The binder covers a surface of the sulfurtransferase complex subunit TusB from Zooshikella that combines helical segments, a short strand and their neighbouring loops, and that mixes charged side chains with small nonpolar patches. The binder is an antibody Fv. All structures here are models, and every effect on binding is a computational judgement of the modelled interface, not a measurement.

Target sequence: MAILHTVNKSAASHPALEQCLATMQADSALLLIENGVLNAINEGLKADQLALLAAQKRLYVLEVDAIARGITQRLLPNTQLVDDSEFVRLCTVFDTVQSWY

Starting design: VH: EVQLVESGGGLIQPGGSLRLSCAASGFTISDVFMSWVRQAPGKGLEWVSVIYDEDIIKYADSVKGRFTISRDNSKNTLYLQMSSLRAEDTAVYYCARQYSWRLDYWGQGTMVTVSS VL: DIQMTQSPFTLSASVGDRVTITCRASQSIRFDLNWYQQKPGKAPKLLIYAASRLASGVPSRFSGSESGTDFTLTISSLQPEDFATYYCQQDDGYPFTFGQGTKVEIK

Folding the sequences together gives this model.
């Protein structure tokens, strides 16, 4: 079952990302939203794990949230930025959306 | 300003070897994926290879085992070592930056001609 | 490998015309489709990514859309500088594959 996981918190302050990564399967993907986008920079606590997801085209970042936080030029390589309409389409591509907060 | 400048193309006989270089400026090549794309005269575009680092490298089936992609981060330069060249490898070779999975900047290309 | 089938191969149009180019993927690629413009003797230039997003500096007369595995590039009012060959390309996975190209010629 392919799951689109969403995370809206930084690993620096909340366990949501770590808990999500522990349950992810190979056919699933991760979308970072709100403060969760801060995880997707090179300095992030889980940057090594997220870089592997990005290399497999399994890491997405909501563009409006990255712009609001000034990090679009600092994102991990091959992170896929998505706008609101692409976010909606992602939710339809996967069997289930699982949110982590 | 992002710039990519390819060099090293030329005329080579079948079975020969050639190394292409792509000098990058305006960004750091170790921060992104870098690709080679080729275009035979009068034909369309064919993706050749991509590198992020020594552990993340991919090749098109048509070049696998004959071409080696590499980089030198201290020189901010991408390379394509081509060996066992064939007539069908004749093409303009472009290097391209891959950012967020798309090829957003391309060099001007360098021509490789493989002919007897 | 994912095959990208582009049509038409060549089209002729007048300045001001609406031009439409189509590209079909051999399997689902979601919205992972890019469009490039290539002028004679020049490198390709990214126009559209993620099926519908304009790349930086690209005029708003260019647009992209999708329906299933069919993708469309539209130029709403053709300009003299739009003479070029246009390529679609999927980035859903490696190997990246391109359509054969559509050459746009002015009458």
């Amino acid at each position: 079952m392919a799951i689109l996981h969403t995370v809206n918190k930084s690993a620096a302050s909340h366990p949501a990302l770590e808990q999500c990564l522990a349950t992810m399967q190979a056919d699933s993907a991760l979308l970072l939203i709100e403060n969760g986008v801060l995880n997707a920079i090179n300095e992030g606590l889980k940057a090594d794990q997220l870089a592997l997801l990005a290399a497999q085209k399994r890491l997405y970042v909501l563009e409006v949230d990255a712009i609001a936080r000034g990090i679009t030029q600092r994102l991990l390589p091959n992170t896929q930025l998505v706008d609101d309409s692409e976010f909606v389409r992602l939710c339809t591509v996967f069997d289930t959306v699982q949110s982590w907060y | 300003e992002v710039q990519l400048v390819e060099s090293g193309g030329g005329l080579i006989q079948p079975g020969g070897s050639l190394r292409l270089s792509c000098a990058a400026s305006g960004f750091t090549i170790s921060d992104v994926f870098m690709s080679w794309v080729r275009q035979a005269p009068g034909k369309g575009l064919e993706w050749v290879s991509v590198i992020y680092d020594e552990d993340i490298i991919k090749y098109a089936d048509s070049v696998k085992g004959r071409f080696t992609i590499s980089r030198d981060n201290s020189k901010n330069t991408l390379y394509l070592q081509m060996s066992s060249l064939r007539a069908e490898d004749t093409a303009v070779y472009y290097c391209a930056r891959q950012y967020s999975w798309r090829l957003d900047y391309w060099g001007q290309g360098t021509m490789v001609t493989v002919s007897s | 490998d994912i095959q990208m089938t582009q049509s038409p191969f060549t089209l002729s149009a007048s300045v001001g015309d609406r031009v439409t180019i189509t590209c079909r993927a051999s399997q689902s690629i979601r919205f992972d489709l890019n469009w490039y413009q290539q002028k004679p003797g020049k490198a390709p230039k990214l126009l559209i990514y993620a099926a519908s997003r304009l790349a930086s500096g690209v005029p708003s007369r260019f647009s992209g859309s999708e329906s299933g595995t069919d993708f469309t590039l539209t130029i709403s009012s053709l300009q003299p500088e739009d003479f070029a060959t246009y390529y679609c390309q999927q980035d859903d996975g490696y190997p990246f594959t391109f359509g054969q190209g559509t050459k746009v010629e002015i009458k």

Numbering is sequential along each chain and follows no antibody scheme. Binder residues carry the prefix VH or VL, and unprefixed residues belong to the target. In the starting model, VH mainly covers Ala54 to Gln56 at the end of a helix and the stretch from Pro77 to Leu81. VL meets Lys57, the acidic residues Glu63 and Asp83, and the helix bearing Glu86, Arg89, Leu90 and Val93. Each step edits the incumbent, the best design up to that point.

## Step 1: VL D32E

VL D32E lowers predicted affinity. In CDR-L1, VL Asp32 lies against Lys57, forms a salt bridge with it and hydrogen-bonds to Gln80. Glutamate keeps the charge but carries it one methylene farther out, and the variant cannot be placed on the target with confidence. Its contacts are therefore unknown, but the result suggests that reach matters here as well as charge. The starting design remains the incumbent.

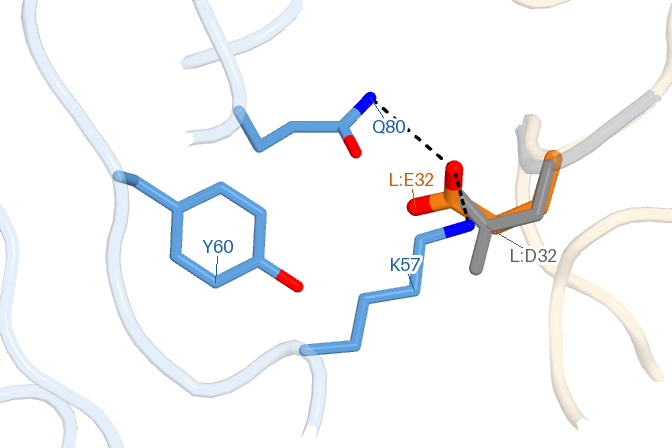
VL D32E, with the old side chain in gray, the new one in orange and target residues Lys57, Tyr60 and Gln80 in blue. Throughout, dashed lines are the polar contacts of just the one model drawn; the discussion ignores those that don't recur across predictions.

## Step 2: VL D91E

After VL D91E, the binder is expected to show a large loss in affinity relative to the incumbent. VL Asp91, in CDR-L3, holds Lys57 through both a salt bridge and a hydrogen bond from its own backbone. With glutamate, no reliable binding arrangement emerges. A longer side chain plausibly cannot position its carboxylate while the backbone stays in place beside the lysine. The edit is dropped.

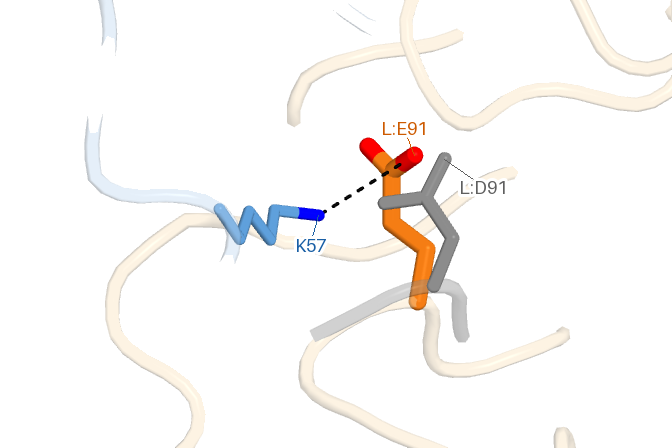
VL D91E shown with target Lys57.

## Step 3: VH I56F

Between the incumbent and the VH I56F variant, neither is predicted to be the clearly better binder. VH Ile56, in CDR-H2, only grazes Ala55, and phenylalanine does the same despite its larger ring. Elsewhere, the backbone of VL Ala50 and VL Ser52 gain hydrogen bonds to Arg89, without evident benefit. The incumbent stands.

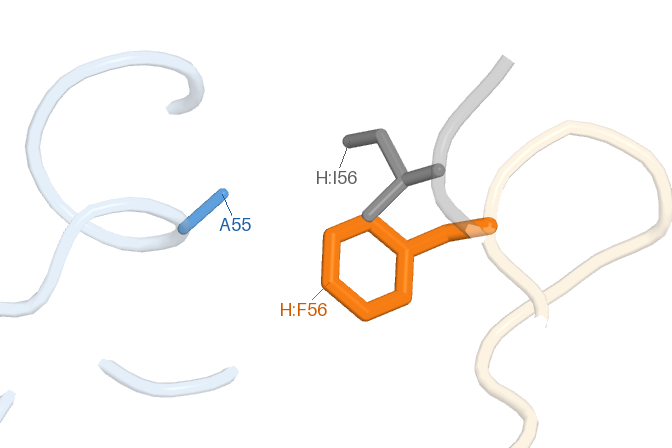
VH I56F shown with target Ala55.

## Step 4: VH I56V

VH I56V leaves predicted affinity essentially unchanged. The shorter valine gives up the faint contact with Ala55, while VH Tyr99 settles against Leu81. Since larger and smaller nonpolar residues fare alike, this position appears to sit at the rim and contribute little. Isoleucine is retained.

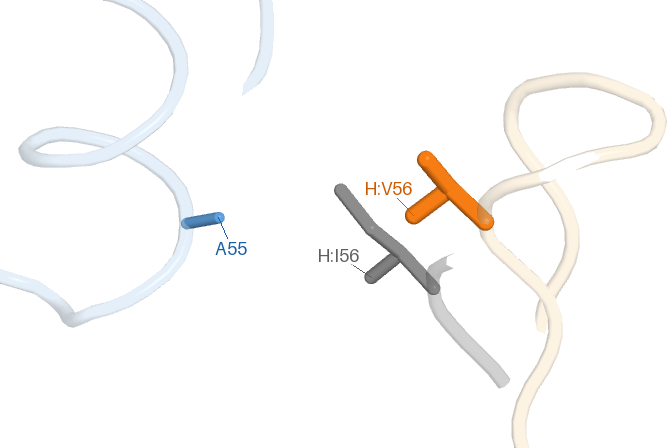
VH I56V shown with target Ala55.

## Step 5: VL R30I

With VL R30I, the binder is expected to gain affinity over the incumbent. VL Arg30, in CDR-L1, hydrogen-bonds to Tyr60 and rests on Val93, but it also brings a positive charge close to Lys57. Isoleucine gives up the hydrogen bond, keeps the Val93 contact and adds packing against Arg89. VL Asp32 loses its close packing on Lys57, though their salt bridge persists. Relief of charge repulsion and a good nonpolar fit to the helix probably outweigh these losses. The variant becomes the incumbent.

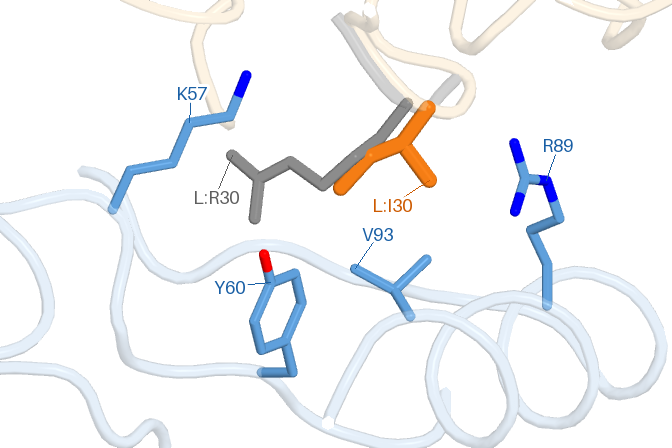
VL R30I shown with target Lys57, Tyr60, Arg89 and Val93.

## Step 6: VH F33Y

Of the incumbent and the VH F33Y variant, the predicted better binder is the variant. In CDR-H1, the old and new rings both lie against Ala55, Pro77 and Asn78. The added hydroxyl may suit the partly polar surroundings, but it makes no identified hydrogen bond, so the contacts do not explain the gain. VH Tyr33 is carried forward alongside VL Ile30.

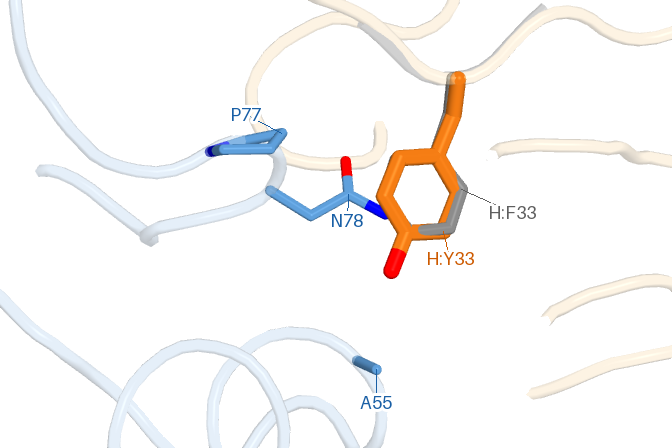
VH F33Y shown with target Ala55, Pro77 and Asn78.

## Step 7: VL I30F

VL I30F sharply lowers predicted affinity. Where isoleucine contacts Arg89 and Val93, phenylalanine contacts Leu90 and Val93, and the adjacent VL Phe31 loses its own hold on Leu90. A hydrogen bond from VH Tyr99 to the Thr72 backbone does not compensate. The rigid ring seems to crowd out its neighbour, so being nonpolar is not enough at this position. VL Ile30 stays.

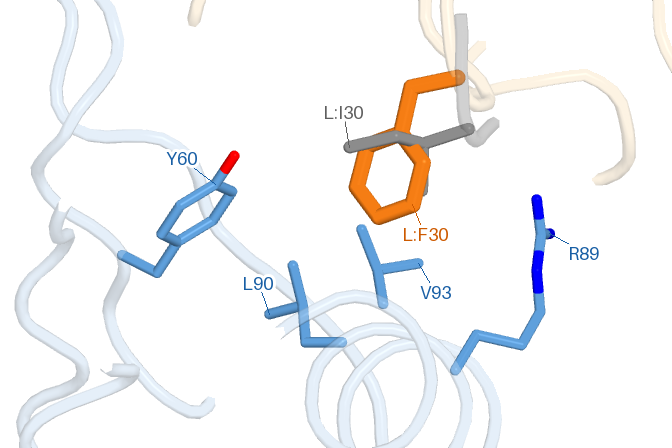
VL I30F shown with target Tyr60, Arg89, Leu90 and Val93.

## Step 8: VH W101L and VL D32Y

After VH W101L and VL D32Y together, the binder is predicted to lose much of its affinity relative to the incumbent. VH Trp101, in CDR-H3, spreads over Ala55, Lys57 and Asn78 and hydrogen-bonds to Asn78, while VL Asp32 pairs with Lys57. Leucine lacks the broad indole and its NH donor, and tyrosine lacks the negative charge. The variant has no dependable modelled position on the target, and the loss cannot be divided between the edits. Neither is kept.

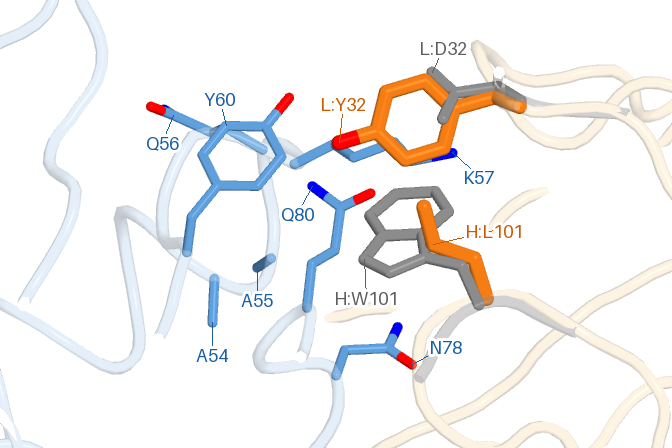
VH W101L and VL D32Y, with the variant laid onto the earlier design's pose, shown with target Ala54 to Lys57, Tyr60, Asn78 and Gln80.

## Step 9: VL R53N

Of the incumbent and the VL R53N variant, the incumbent is computed to bind better. VL Arg53 reaches from CDR-L2 into an acidic cluster, forming salt bridges with Glu63, Asp83 and Glu86. The short, neutral asparagine only brushes Asp83 and Glu86. VH Tyr99 gains a hydrogen bond to the Thr72 backbone, but this apparently cannot replace the charge pairing. Arginine is retained.

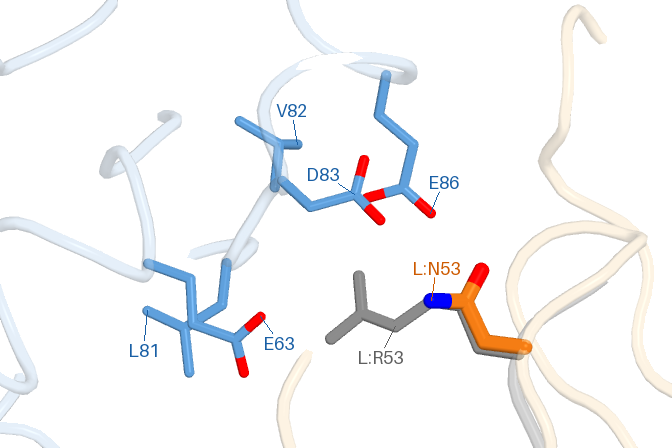
VL R53N shown with target Glu63, Leu81, Val82, Asp83 and Glu86.

## Step 10: VH Y33K and VL D91N

Combining VH Y33K with VL D91N greatly lowers predicted affinity. Lysine replaces the ring that covers Ala55, Pro77 and Asn78 with a flexible, charged chain. Asparagine keeps the shape of VL Asp91 but removes the charge that pairs with Lys57. The modelled placement becomes too uncertain to assign contacts, and either edit or both could be responsible. The incumbent stands.

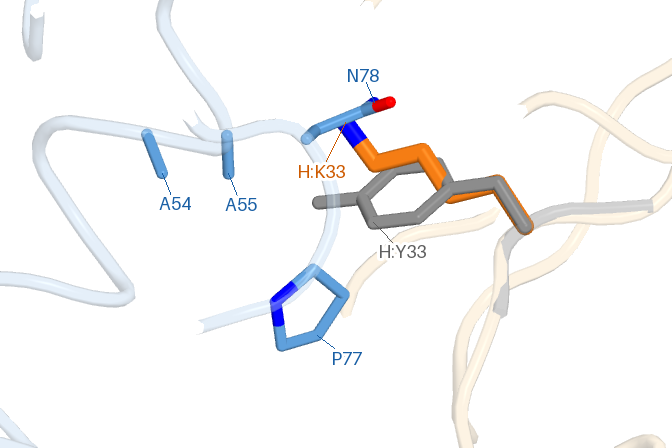
VH Y33K, with the variant laid onto the earlier design's pose, shown with target Ala54, Ala55, Pro77 and Asn78.

## Step 11: VH Y99F

After VH Y99F, the binder is expected to be on a par with the incumbent. VH Tyr99, in CDR-H3, lightly touches Thr72, Asn78 and Leu81, and phenylalanine keeps only the light contacts with Asn78 and Leu81. The hydrogen bond to Thr72 comes and goes among the models, consistent with the hydroxyl mattering little. The edit is not adopted.

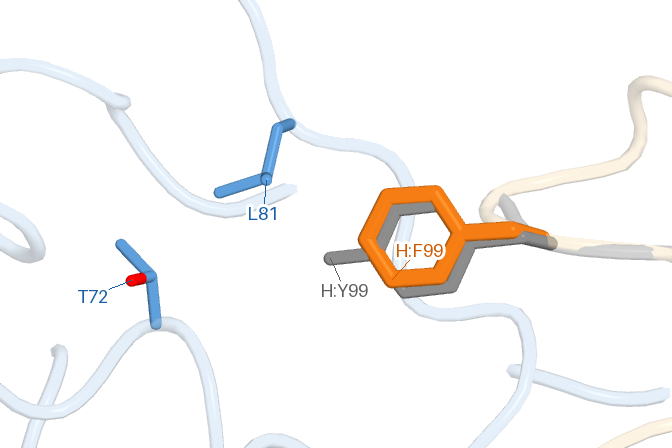
VH Y99F shown with target Thr72 and Leu81.

## Step 12: VL A50M and VL D92Q

Of the incumbent and the variant with VL A50M and VL D92Q, the predicted better binder is the variant. In CDR-L2, VL Ala50 hardly reaches Glu86, whereas methionine lies against it. In CDR-L3, aspartate and glutamine at VL position 92 both just skim Lys57. Elsewhere, VH Ser100 gains a hydrogen bond to Gln80, and VL Phe31 loses contact with Val82. The flexible methionine may fill spare room beside the helix, but neither edit is tested alone, so the gain belongs to the pair. Both join the incumbent.

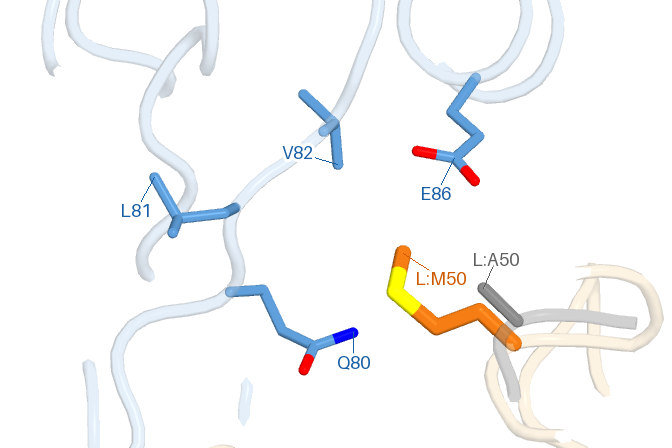
VL A50M shown with target Gln80, Leu81, Val82 and Glu86.

## Step 13: VL D32I

VL D32I causes a large fall in predicted affinity. Isoleucine cannot reproduce the salt bridge that VL Asp32 makes while lying against Lys57, and no credible binding arrangement is found. Together with the glutamate result, this suggests that the site needs a short acid, and that losing the charge costs more than extending it. Aspartate stays.

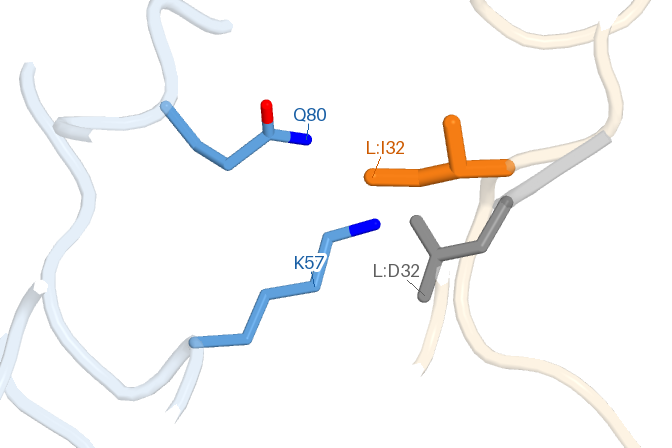
VL D32I, with the variant laid onto the earlier design's pose, shown with target Lys57 and Gln80.

## Step 14: VL F31V

With VL F31V, the binder is expected to fall far below the incumbent in affinity. The ring of VL Phe31, in CDR-L1, spans Glu86, Arg89 and Leu90, but valine reaches only Arg89. The adjacent VL Ile30 also loses its packing against Arg89 and Leu90, and a hydrogen bond from VH Gln98 to Asn78 does not make up the difference. The ring thus appears both to cover the helix and to help seat its neighbour. The edit is discarded.

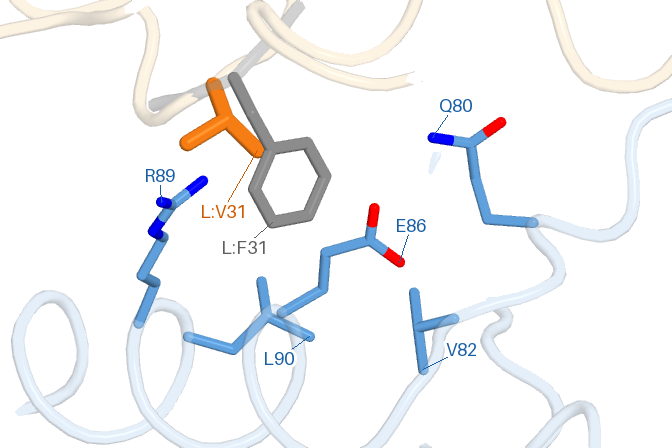
VL F31V shown with target Gln80, Val82, Glu86, Arg89 and Leu90.

## Step 15: VL R53G

Of the incumbent and the VL R53G variant, the incumbent is predicted to bind far better. Glycine removes the salt bridges to Glu63 and Glu86, leaving only a trace of contact with Glu86. The VH contacts shift too. VH Tyr99 and VH Ser100 engage Leu81, and VH Trp101 hydrogen-bonds to the Ala54 backbone, while the contacts of VH Tyr33 with Ala55, VH Ser100 with Gln80 and VH Trp101 with Gln56 disappear. As with asparagine, lost charge pairing is the likely cause, perhaps compounded by a more flexible loop. VL Arg53 stays.

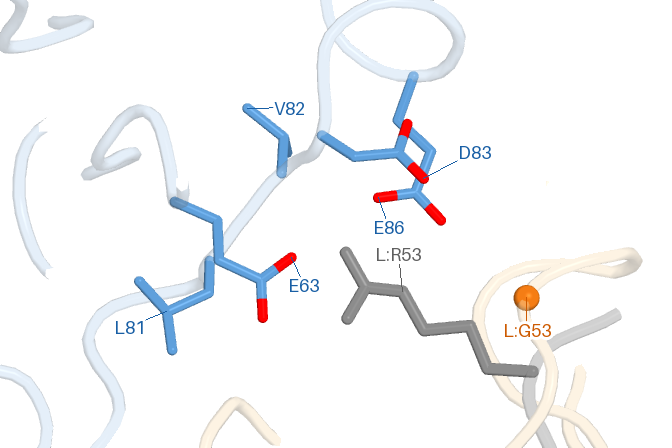
VL R53G shown with target Glu63, Leu81, Val82, Asp83 and Glu86.

## Step 16: VH D55R and VH S100N

VH D55R and VH S100N together leave predicted affinity about the same. VH position 55, in CDR-H2, has no consistent target contact with either charge. In CDR-H3, VH Ser100 hydrogen-bonds to Gln80 and the Thr79 backbone, whereas asparagine instead bonds to Asn78 through its own backbone. One polar arrangement may substitute for another, although offsetting effects of the edits cannot be excluded. Neither is adopted.

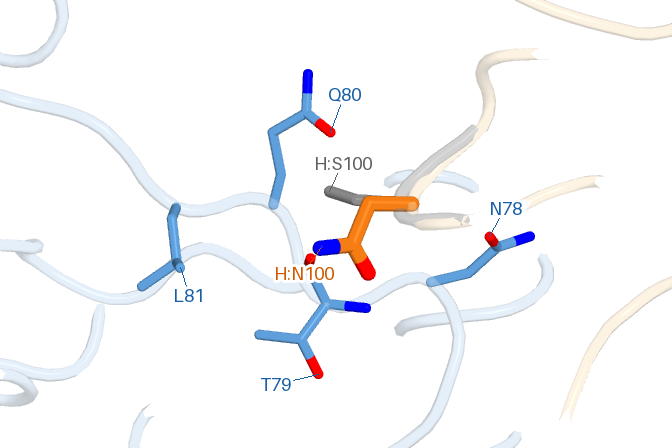
VH S100N shown with target Asn78, Thr79, Gln80 and Leu81.

## Step 17: VH Q98N

After VH Q98N, the binder is expected to lose affinity relative to the incumbent. In CDR-H3, glutamine and asparagine both make only marginal contact with Asn78, so the contacts offer no clear explanation. VH Gln98 does hydrogen-bond to Asn78 in some earlier models, which the shorter amide might find harder. Glutamine is retained.

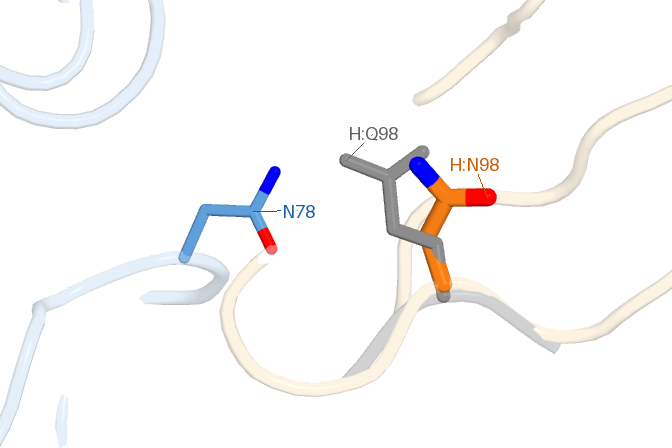
VH Q98N shown with target Asn78.

## Final design

The best design overall is the incumbent from step 12, carrying VH F33Y, VL R30I, VL A50M and VL D92Q. It is predicted to bind far better than the starting design, and its interface is modelled with confidence.

Final sequence: VH: EVQLVESGGGLIQPGGSLRLSCAASGFTISDVYMSWVRQAPGKGLEWVSVIYDEDIIKYADSVKGRFTISRDNSKNTLYLQMSSLRAEDTAVYYCARQYSWRLDYWGQGTMVTVSS VL: DIQMTQSPFTLSASVGDRVTITCRASQSIIFDLNWYQQKPGKAPKLLIYMASRLASGVPSRFSGSESGTDFTLTISSLQPEDFATYYCQQDQGYPFTFGQGTKVEIK

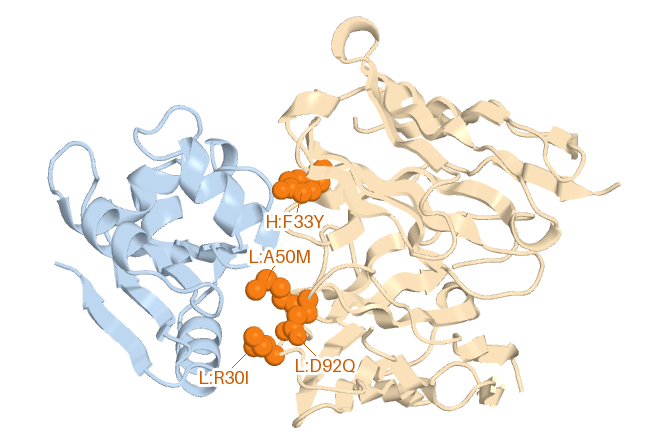
The whole final complex, with the target in pale blue, the binder in pale orange and the side chains that differ from the start as orange spheres.

## What the target asks of a binder

The predictions favor precisely placed charges: short acids at VL 32 and VL 91 around Lys57, and arginine at VL 53 against Glu63 and Glu86. VL Glu66, in the framework, also pairs with Arg89 but is untested. Along the Glu86 to Val93 helix, they favor an aromatic ring at VL 31 beside a compact aliphatic residue at VL 30. Methionine at VL 50 and glutamine at VL 92 are supported only as a pair.

Over Ala55, Pro77 and Asn78, the predictions prefer tyrosine to phenylalanine at VH 33, with glutamine retained at VH 98. VH Trp101 contacts this region broadly and looks worth preserving, although it is never edited alone. VH 56 and VH 99 tolerate the substitutions tried, as do VH 55 and VH 100 in combination.

The changes predicted to be worth avoiding are lengthening or neutralizing the aspartates around Lys57, placing arginine or a bulky ring at VL 30, shrinking VL Phe31, and leaving the target's acidic cluster without its positive partner.